The target was an NADH-cytochrome b5 reductase-like protein from tetrapods, with the sequence: SCHSSLSPETFLAFSISAVDKVTKDTYHVRFALPGNSQLGLRPGQHLILRGTVGGLEIQRAYTPISPANAKGYFEVLIKCYQTGLMSQYVGSWRAGDTVFWRGPFGSFFYKPNQYGELLMLAAGTGLAPMVPILQSITDNADDETFVTLVGCFKTFEGIYLKTFLQDQARFWNVRTFFVLSQVSP

The starting design was a 91-residue minibinder: SRRRKIKIIIQVDDDFDLEDFLELVIRMLSFLIKKRKNNDDDGDVERLRRIIEILEKILEEKDEEELAKAFGLRRLGKGQFVFEIDDDDDE

The site centered on a target strand running from Glu117 to Ala123, with which the binder's first strand paired through backbone hydrogen bonds. On one side lay the target's Phe108, Tyr115 and Met130, and on the other its Val150, Cys152, Phe177 and Val179, covered by the binder's first helix. Near the strand's end, an acidic binder loop met the target's Lys79 and Lys154.

All structures and binding effects described here were computed, and none was tested by experiment. Each step altered the best design so far, called the template.

The first step put alanine in place of the binder's Asp13 and phenylalanine in place of Leu24. The aspartate had formed a salt bridge with the target's Lys79 and hydrogen bonds with Thr125, while the leucine touched Val179 and Ser181. According to the structural model, the pair decreased binding. Ala13 lost the bridge and the bonds to Thr125, and Phe24 reached only Val179, so either change could have been responsible.

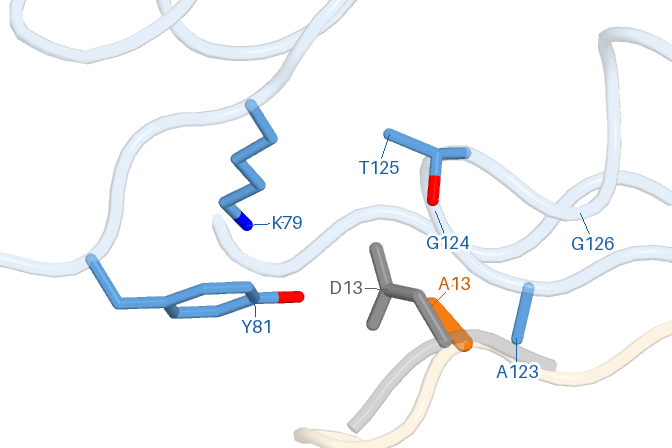
Alanine in place of Asp13 near the target's Lys79 and Thr125, with the old side chain gray, the new one orange and target residues blue. Only one of the repeated predictions is pictured each time, with dashes for its possible hydrogen bonds; the discussion ignores those that don't recur across predictions.

Tyrosine in place of Asp13 next altered the same polar contact alone. This variant was predicted to bind more weakly than the template. The ring lay against the target's Thr125, Gly126 and Pro129, and the binder's Asp14 took over hydrogen bonding to Thr125. Neither apparently made up for the missing charge beside Lys79.

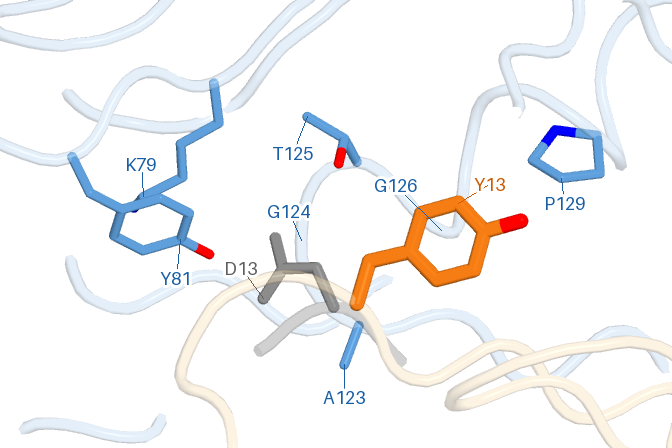
Tyrosine in place of Asp13, with the target's Lys79, Thr125, Gly126 and Pro129.

Serine was then tried in place of the binder's Gln11, which rested on the target's Gly126 and Pro129. The predicted verdict was neutral. Serine kept the strand pairing and exchanged the proline contact for a hydrogen bond to the Gly126 backbone, seemingly an even trade.

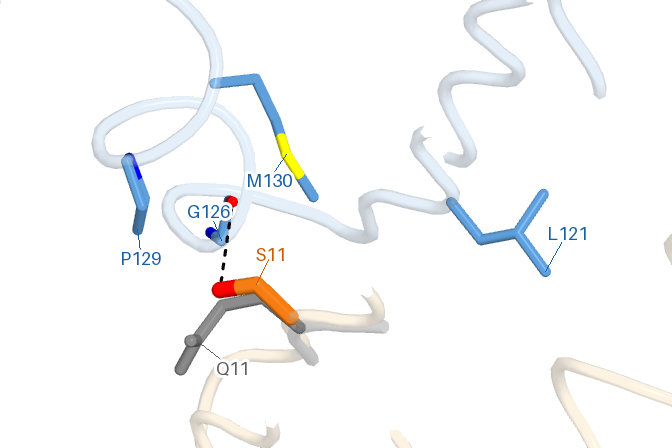
Serine in place of Gln11, with the target's Gly126 and Pro129.

The following step set aspartate in place of Ile8 and valine in place of Ile51. Both binder isoleucines had touched the target's Leu119, and Ile51 also reached Thr148. The computed call was much worse. Both replacements still met Leu119, but valine fell short of Thr148. Burying a carboxylate against leucine was probably costly, although its effect was not separated from that of the valine.

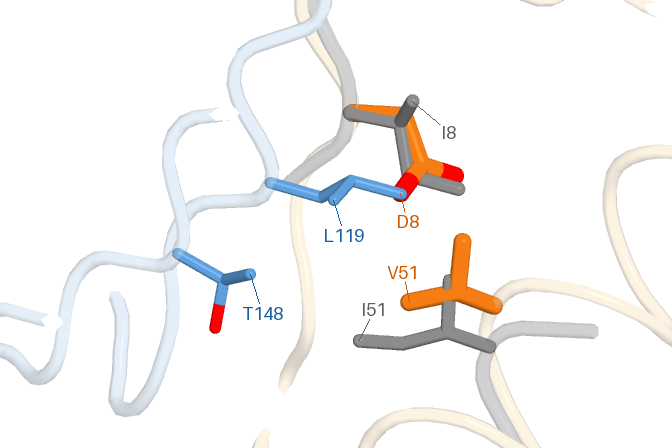
Aspartate in place of Ile8 and valine in place of Ile51, with the target's Leu119 and Thr148.

Tyrosine in place of Asp14 came with methionine in place of Phe21. The binder's Asp14 had lain against the target's Tyr81, and Phe21 against Leu121, Ala122, Ala123 and Cys152. In the model, binding was essentially unaffected. Tyr14 stayed on Tyr81 without the earlier backbone hydrogen bond, and Met21 retained only Cys152. A flexible nonpolar chain may have been an adequate substitute, or the tyrosine may have offset a loss.

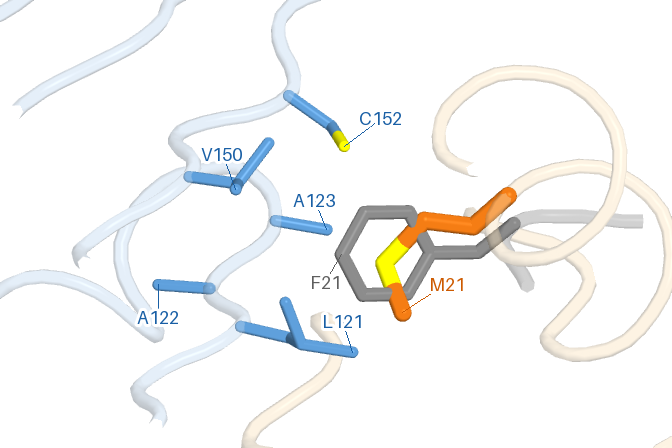
Methionine in place of Phe21, with the target's Leu121, Ala122, Ala123 and Cys152.

Leucine in place of the binder's Ile8 reshaped the side chain touching the target's Leu119. Binding was expected to be on par with the template. Leucine also reached Leu121, but keeping the position nonpolar seemed to matter more than how it branched.

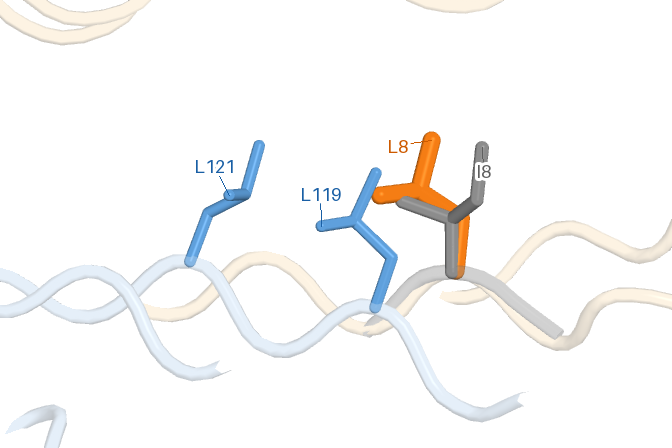
Leucine in place of Ile8, with the target's Leu119 and Leu121.

Another step placed glutamine at Lys7 and leucine at Ile9. The binder's lysine had lain along the target's Phe108, Tyr115 and Leu118, hydrogen bonding to the tyrosine, while the isoleucine met Phe108, Leu118 and Met130. The pair was predicted to stabilize binding and became the template. Both positions kept their packing partners, though the bond to Tyr115 disappeared. The binder's Leu76 and Val82 now reached Phe108, while its Arg47 lost a salt bridge to Glu117. Fuller enclosure of Phe108 may explain the gain, which could not be assigned to either change alone.

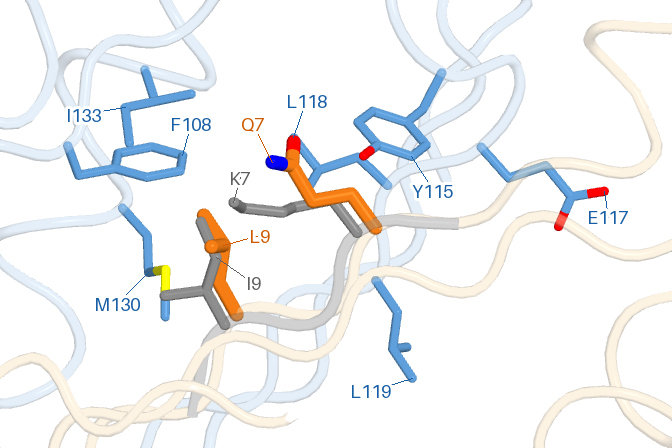
Glutamine in place of Lys7 and leucine in place of Ile9, with the target's Phe108, Tyr115, Leu118 and Met130.

On this template, glutamate was tried in place of Phe21, whose ring covered the target's Leu121 to Ala123 and Cys152. According to the model, it decreased binding greatly. Glutamate only grazed Ala123, and the binder's acidic loop lost contacts with Tyr81 and Lys154. The nonpolar patch presumably offered a charge nothing in return for shedding water.

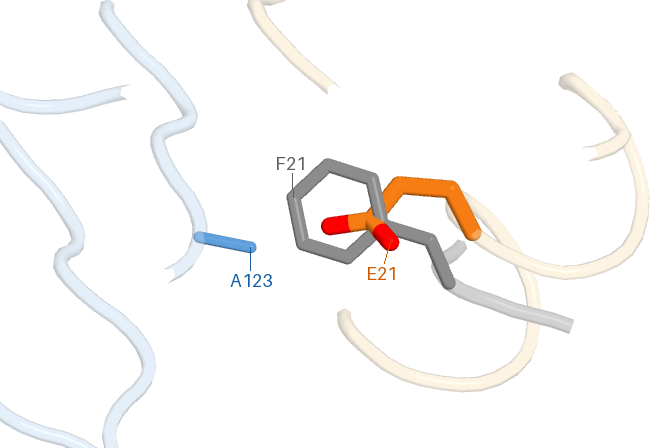
Glutamate in place of Phe21 near the target's Ala123, with the old binder laid onto the new pose.

Leucines were next put in place of the binder's Ile6 and Ile8, which touched the target's Glu117 and Leu119, respectively. Weaker binding was expected of this variant. Those contacts survived and Leu8 added Leu121, but the binder's second helix lost contact with Phe177 and Thr148. Since Leu8 had been tolerated earlier, suspicion fell on position 6, where isoleucine's preference for strands may have helped.

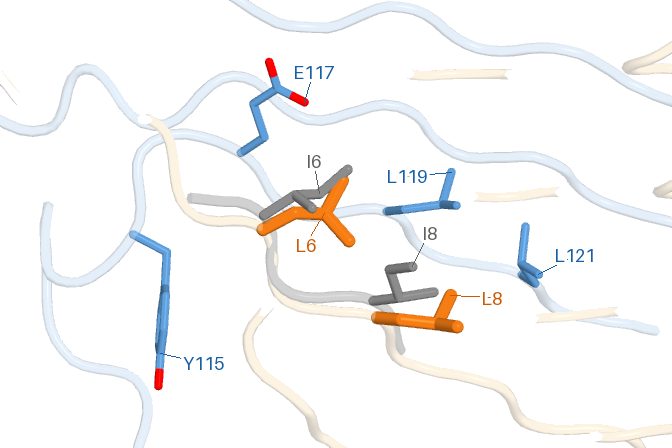
Leucine in place of Ile6 and Ile8, with the target's Glu117, Leu119 and Leu121.

Asparagine in place of the binder's Arg47 shortened a side chain that lay against the target's Glu117 and Phe146. The modeled verdict was destabilizing. Asparagine scarcely reached Glu117, and the binder's Leu48 and Ile51 lost Phe177 and Thr148. Arginine's length probably helped seat the second helix.

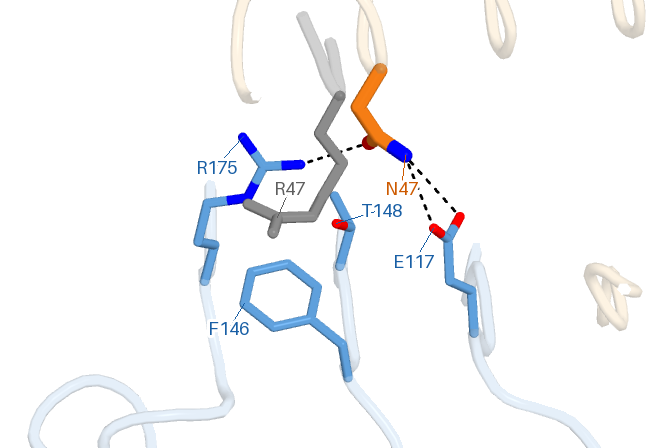
Asparagine in place of Arg47, with the target's Glu117, Phe146 and Thr148.

Histidine in place of Phe21 was combined with isoleucine in place of Val82, the binder residues over the target's Leu121 patch and Phe108, respectively. The prediction came out worse. Ile82 kept Phe108, whereas His21 held Ala123 and Cys152 but lost Leu121 and Ala122. Methionine had kept even less without a predicted penalty, so histidine's polarity was a likelier cause than lost contact, though Ile82 could have contributed.

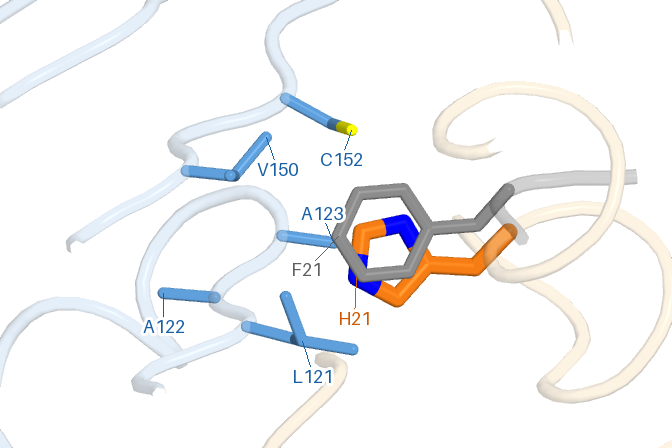
Histidine in place of Phe21, with the target's Leu121, Ala122, Ala123 and Cys152.

Isoleucine then stood in place of Arg47, the binder's contact with the target's Glu117 and Phe146. The structural model indicated decreased binding. Isoleucine hardly touched Glu117, and the binder's Arg50 lost its salt bridge to that residue. With polar and nonpolar replacements faring alike, the position appeared to need reach, and perhaps positive charge.

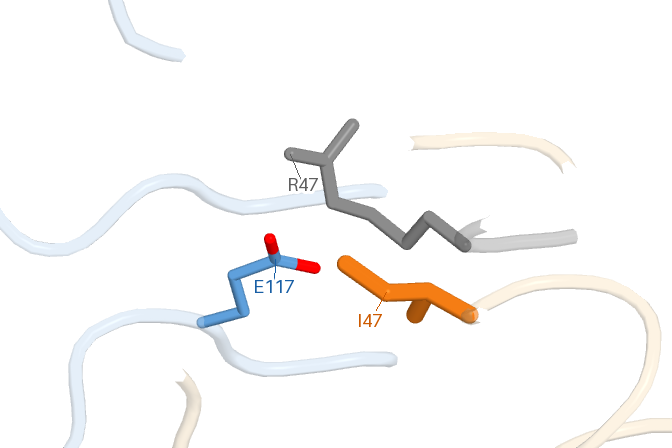
Isoleucine in place of Arg47 near the target's Glu117, with the old binder laid onto the new pose.

Proline in place of Arg2 accompanied asparagine in place of Phe21. In this comparison, the binder's arginine had contacted the target's Gly116 and Glu144, while the phenylalanine covered its usual patch. The variant was expected to bind far more weakly. Neither new residue held a steady contact, the binder shifted, and its Asp13 lost a backbone bond to Ala123. This resembled the result with glutamate at position 21, although proline's share remained open.

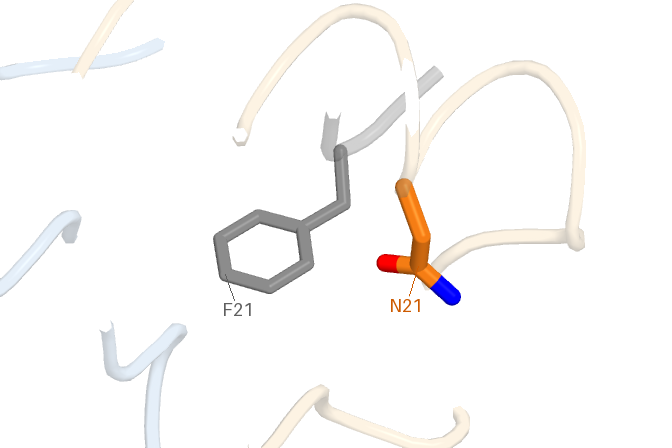
Asparagine in place of Phe21, with the old binder laid onto the new pose and no target residue close enough to be drawn.

Asparagine was next placed at the binder's Glu84, which touched and hydrogen bonded to the target's Tyr115. The change was computed to be stabilizing and joined the template. Asparagine made the same contacts, so these did not explain the gain. A shorter, neutral side chain may simply have been easier to accommodate beside the ring.

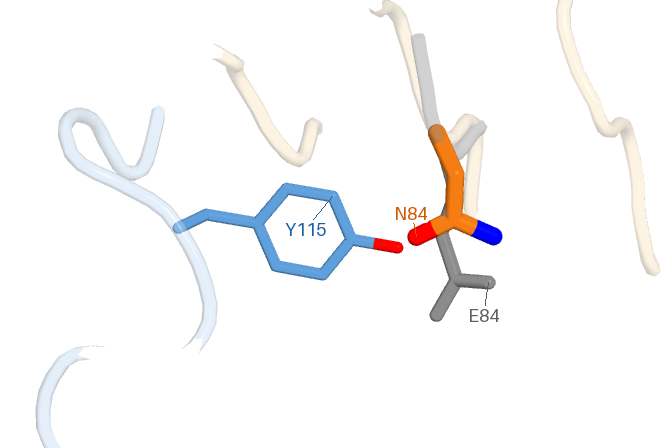
Asparagine in place of Glu84, with the target's Tyr115.

A further step put leucine in place of Ile8 and tyrosine in place of Phe16. In this template the binder's Ile8 touched the target's Leu119 and Leu121, while Phe16 met Ala123, Gly124, Cys152 and Phe153. The predicted call was worse. Leu8 kept both partners, but Tyr16 gave up Gly124 and Phe153 and hydrogen bonded to the Lys154 backbone. Satisfying the hydroxyl may have displaced the ring, although the tyrosine was not tried alone.

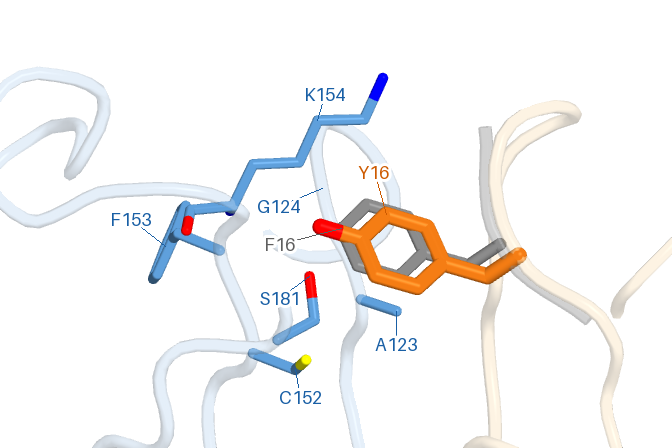
Tyrosine in place of Phe16, with the target's Gly124, Phe153 and Lys154.

Proline in place of Arg2 returned by itself, on a template in which that arginine had no steady target contact. The model left binding about unchanged. Proline made no lasting contact either, suggesting that Asn21 had caused most of the earlier pair's loss.

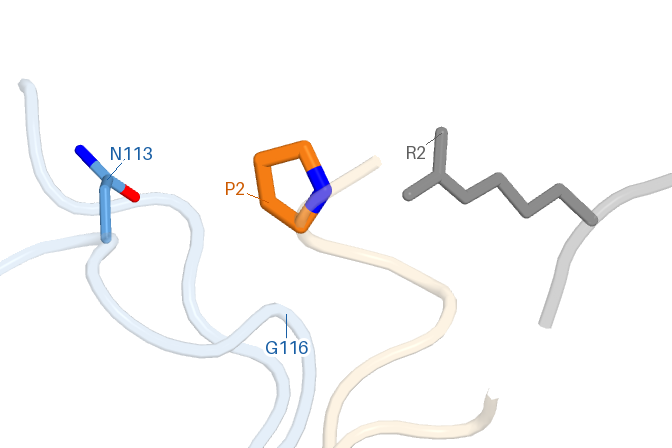
Proline in place of Arg2 near the target's Asn113 and Gly116, with the old binder laid onto the new pose.

Arginine was tried in place of the binder's Gln80, which also lacked a steady partner. Binding was expected to match the template's. Arginine hydrogen bonded to the backbone of the target's Gly44, but such a peripheral bond probably gained little over bonding to water.

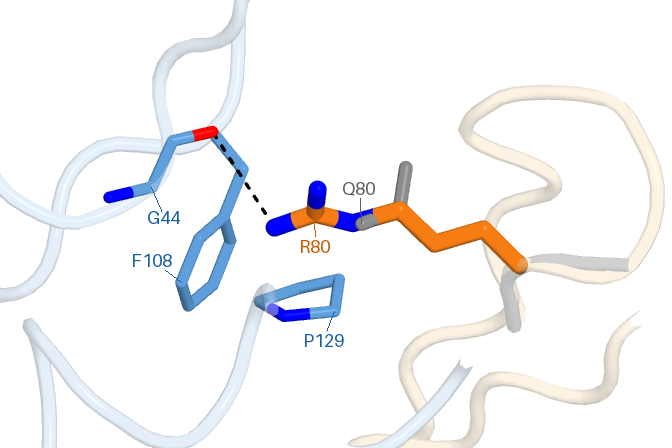
Arginine in place of Gln80, with the target's Gly44, Phe108 and Pro129.

Serine in place of the binder's Gln11 revisited the contact with the target's Gly126 and Pro129. The computed verdict was neutral. Serine again exchanged the proline contact for a bond to Gly126, and the preserved strand pairing seemed the more important feature.

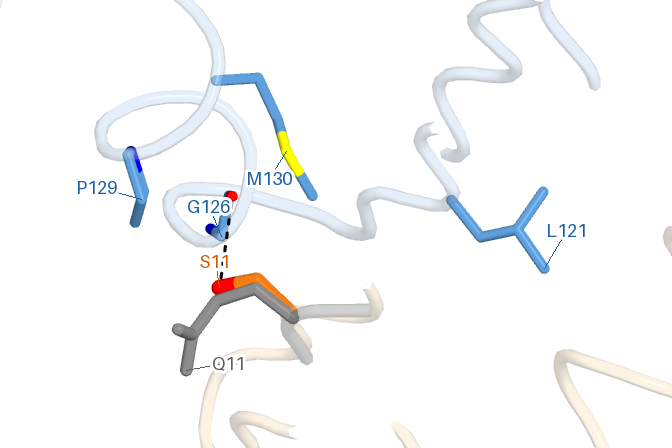
Serine in place of Gln11, with the target's Leu121, Gly126 and Pro129.

The best design thus carried glutamine in place of Lys7, leucine in place of Ile9 and asparagine in place of Glu84. It had a confidently modeled interface and was predicted to bind far better than the starting design: SRRRKIQILIQVDDDFDLEDFLELVIRMLSFLIKKRKNNDDDGDVERLRRIIEILEKILEEKDEEELAKAFGLRRLGKGQFVFNIDDDDDE

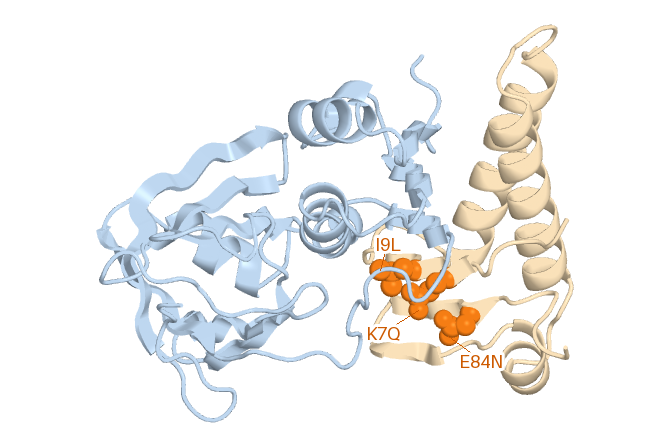
The final complex, with the target pale blue, the binder pale orange and the side chains that differ from the start as orange spheres.

Overall, the predictions favored a binder strand paired along the target's Glu117 to Ala123, with nonpolar side chains on both faces. Binder position 8 accepted isoleucine or leucine against the target's Leu119, while positions 6 and 51 were best left as isoleucine. Position 21 called for a large nonpolar residue over the target's Cys152, and position 16 fared best as phenylalanine. Around the target's Phe108 and Tyr115, the favored arrangement was Gln7 together with Leu9, supported by Leu76, Val82 and a neutral Asn84.

At the edges, the models preferred the binder's Asp13 beside the target's Lys79 and Thr125, and a long Arg47 across Glu117 and Phe146. Binder positions 2, 11 and 80 tolerated the changes tried. The predictions argued against shortening Arg47 or removing the charge at position 13, and most strongly against designs that put an acid or a small polar side chain into the nonpolar center, at binder position 8 or 21.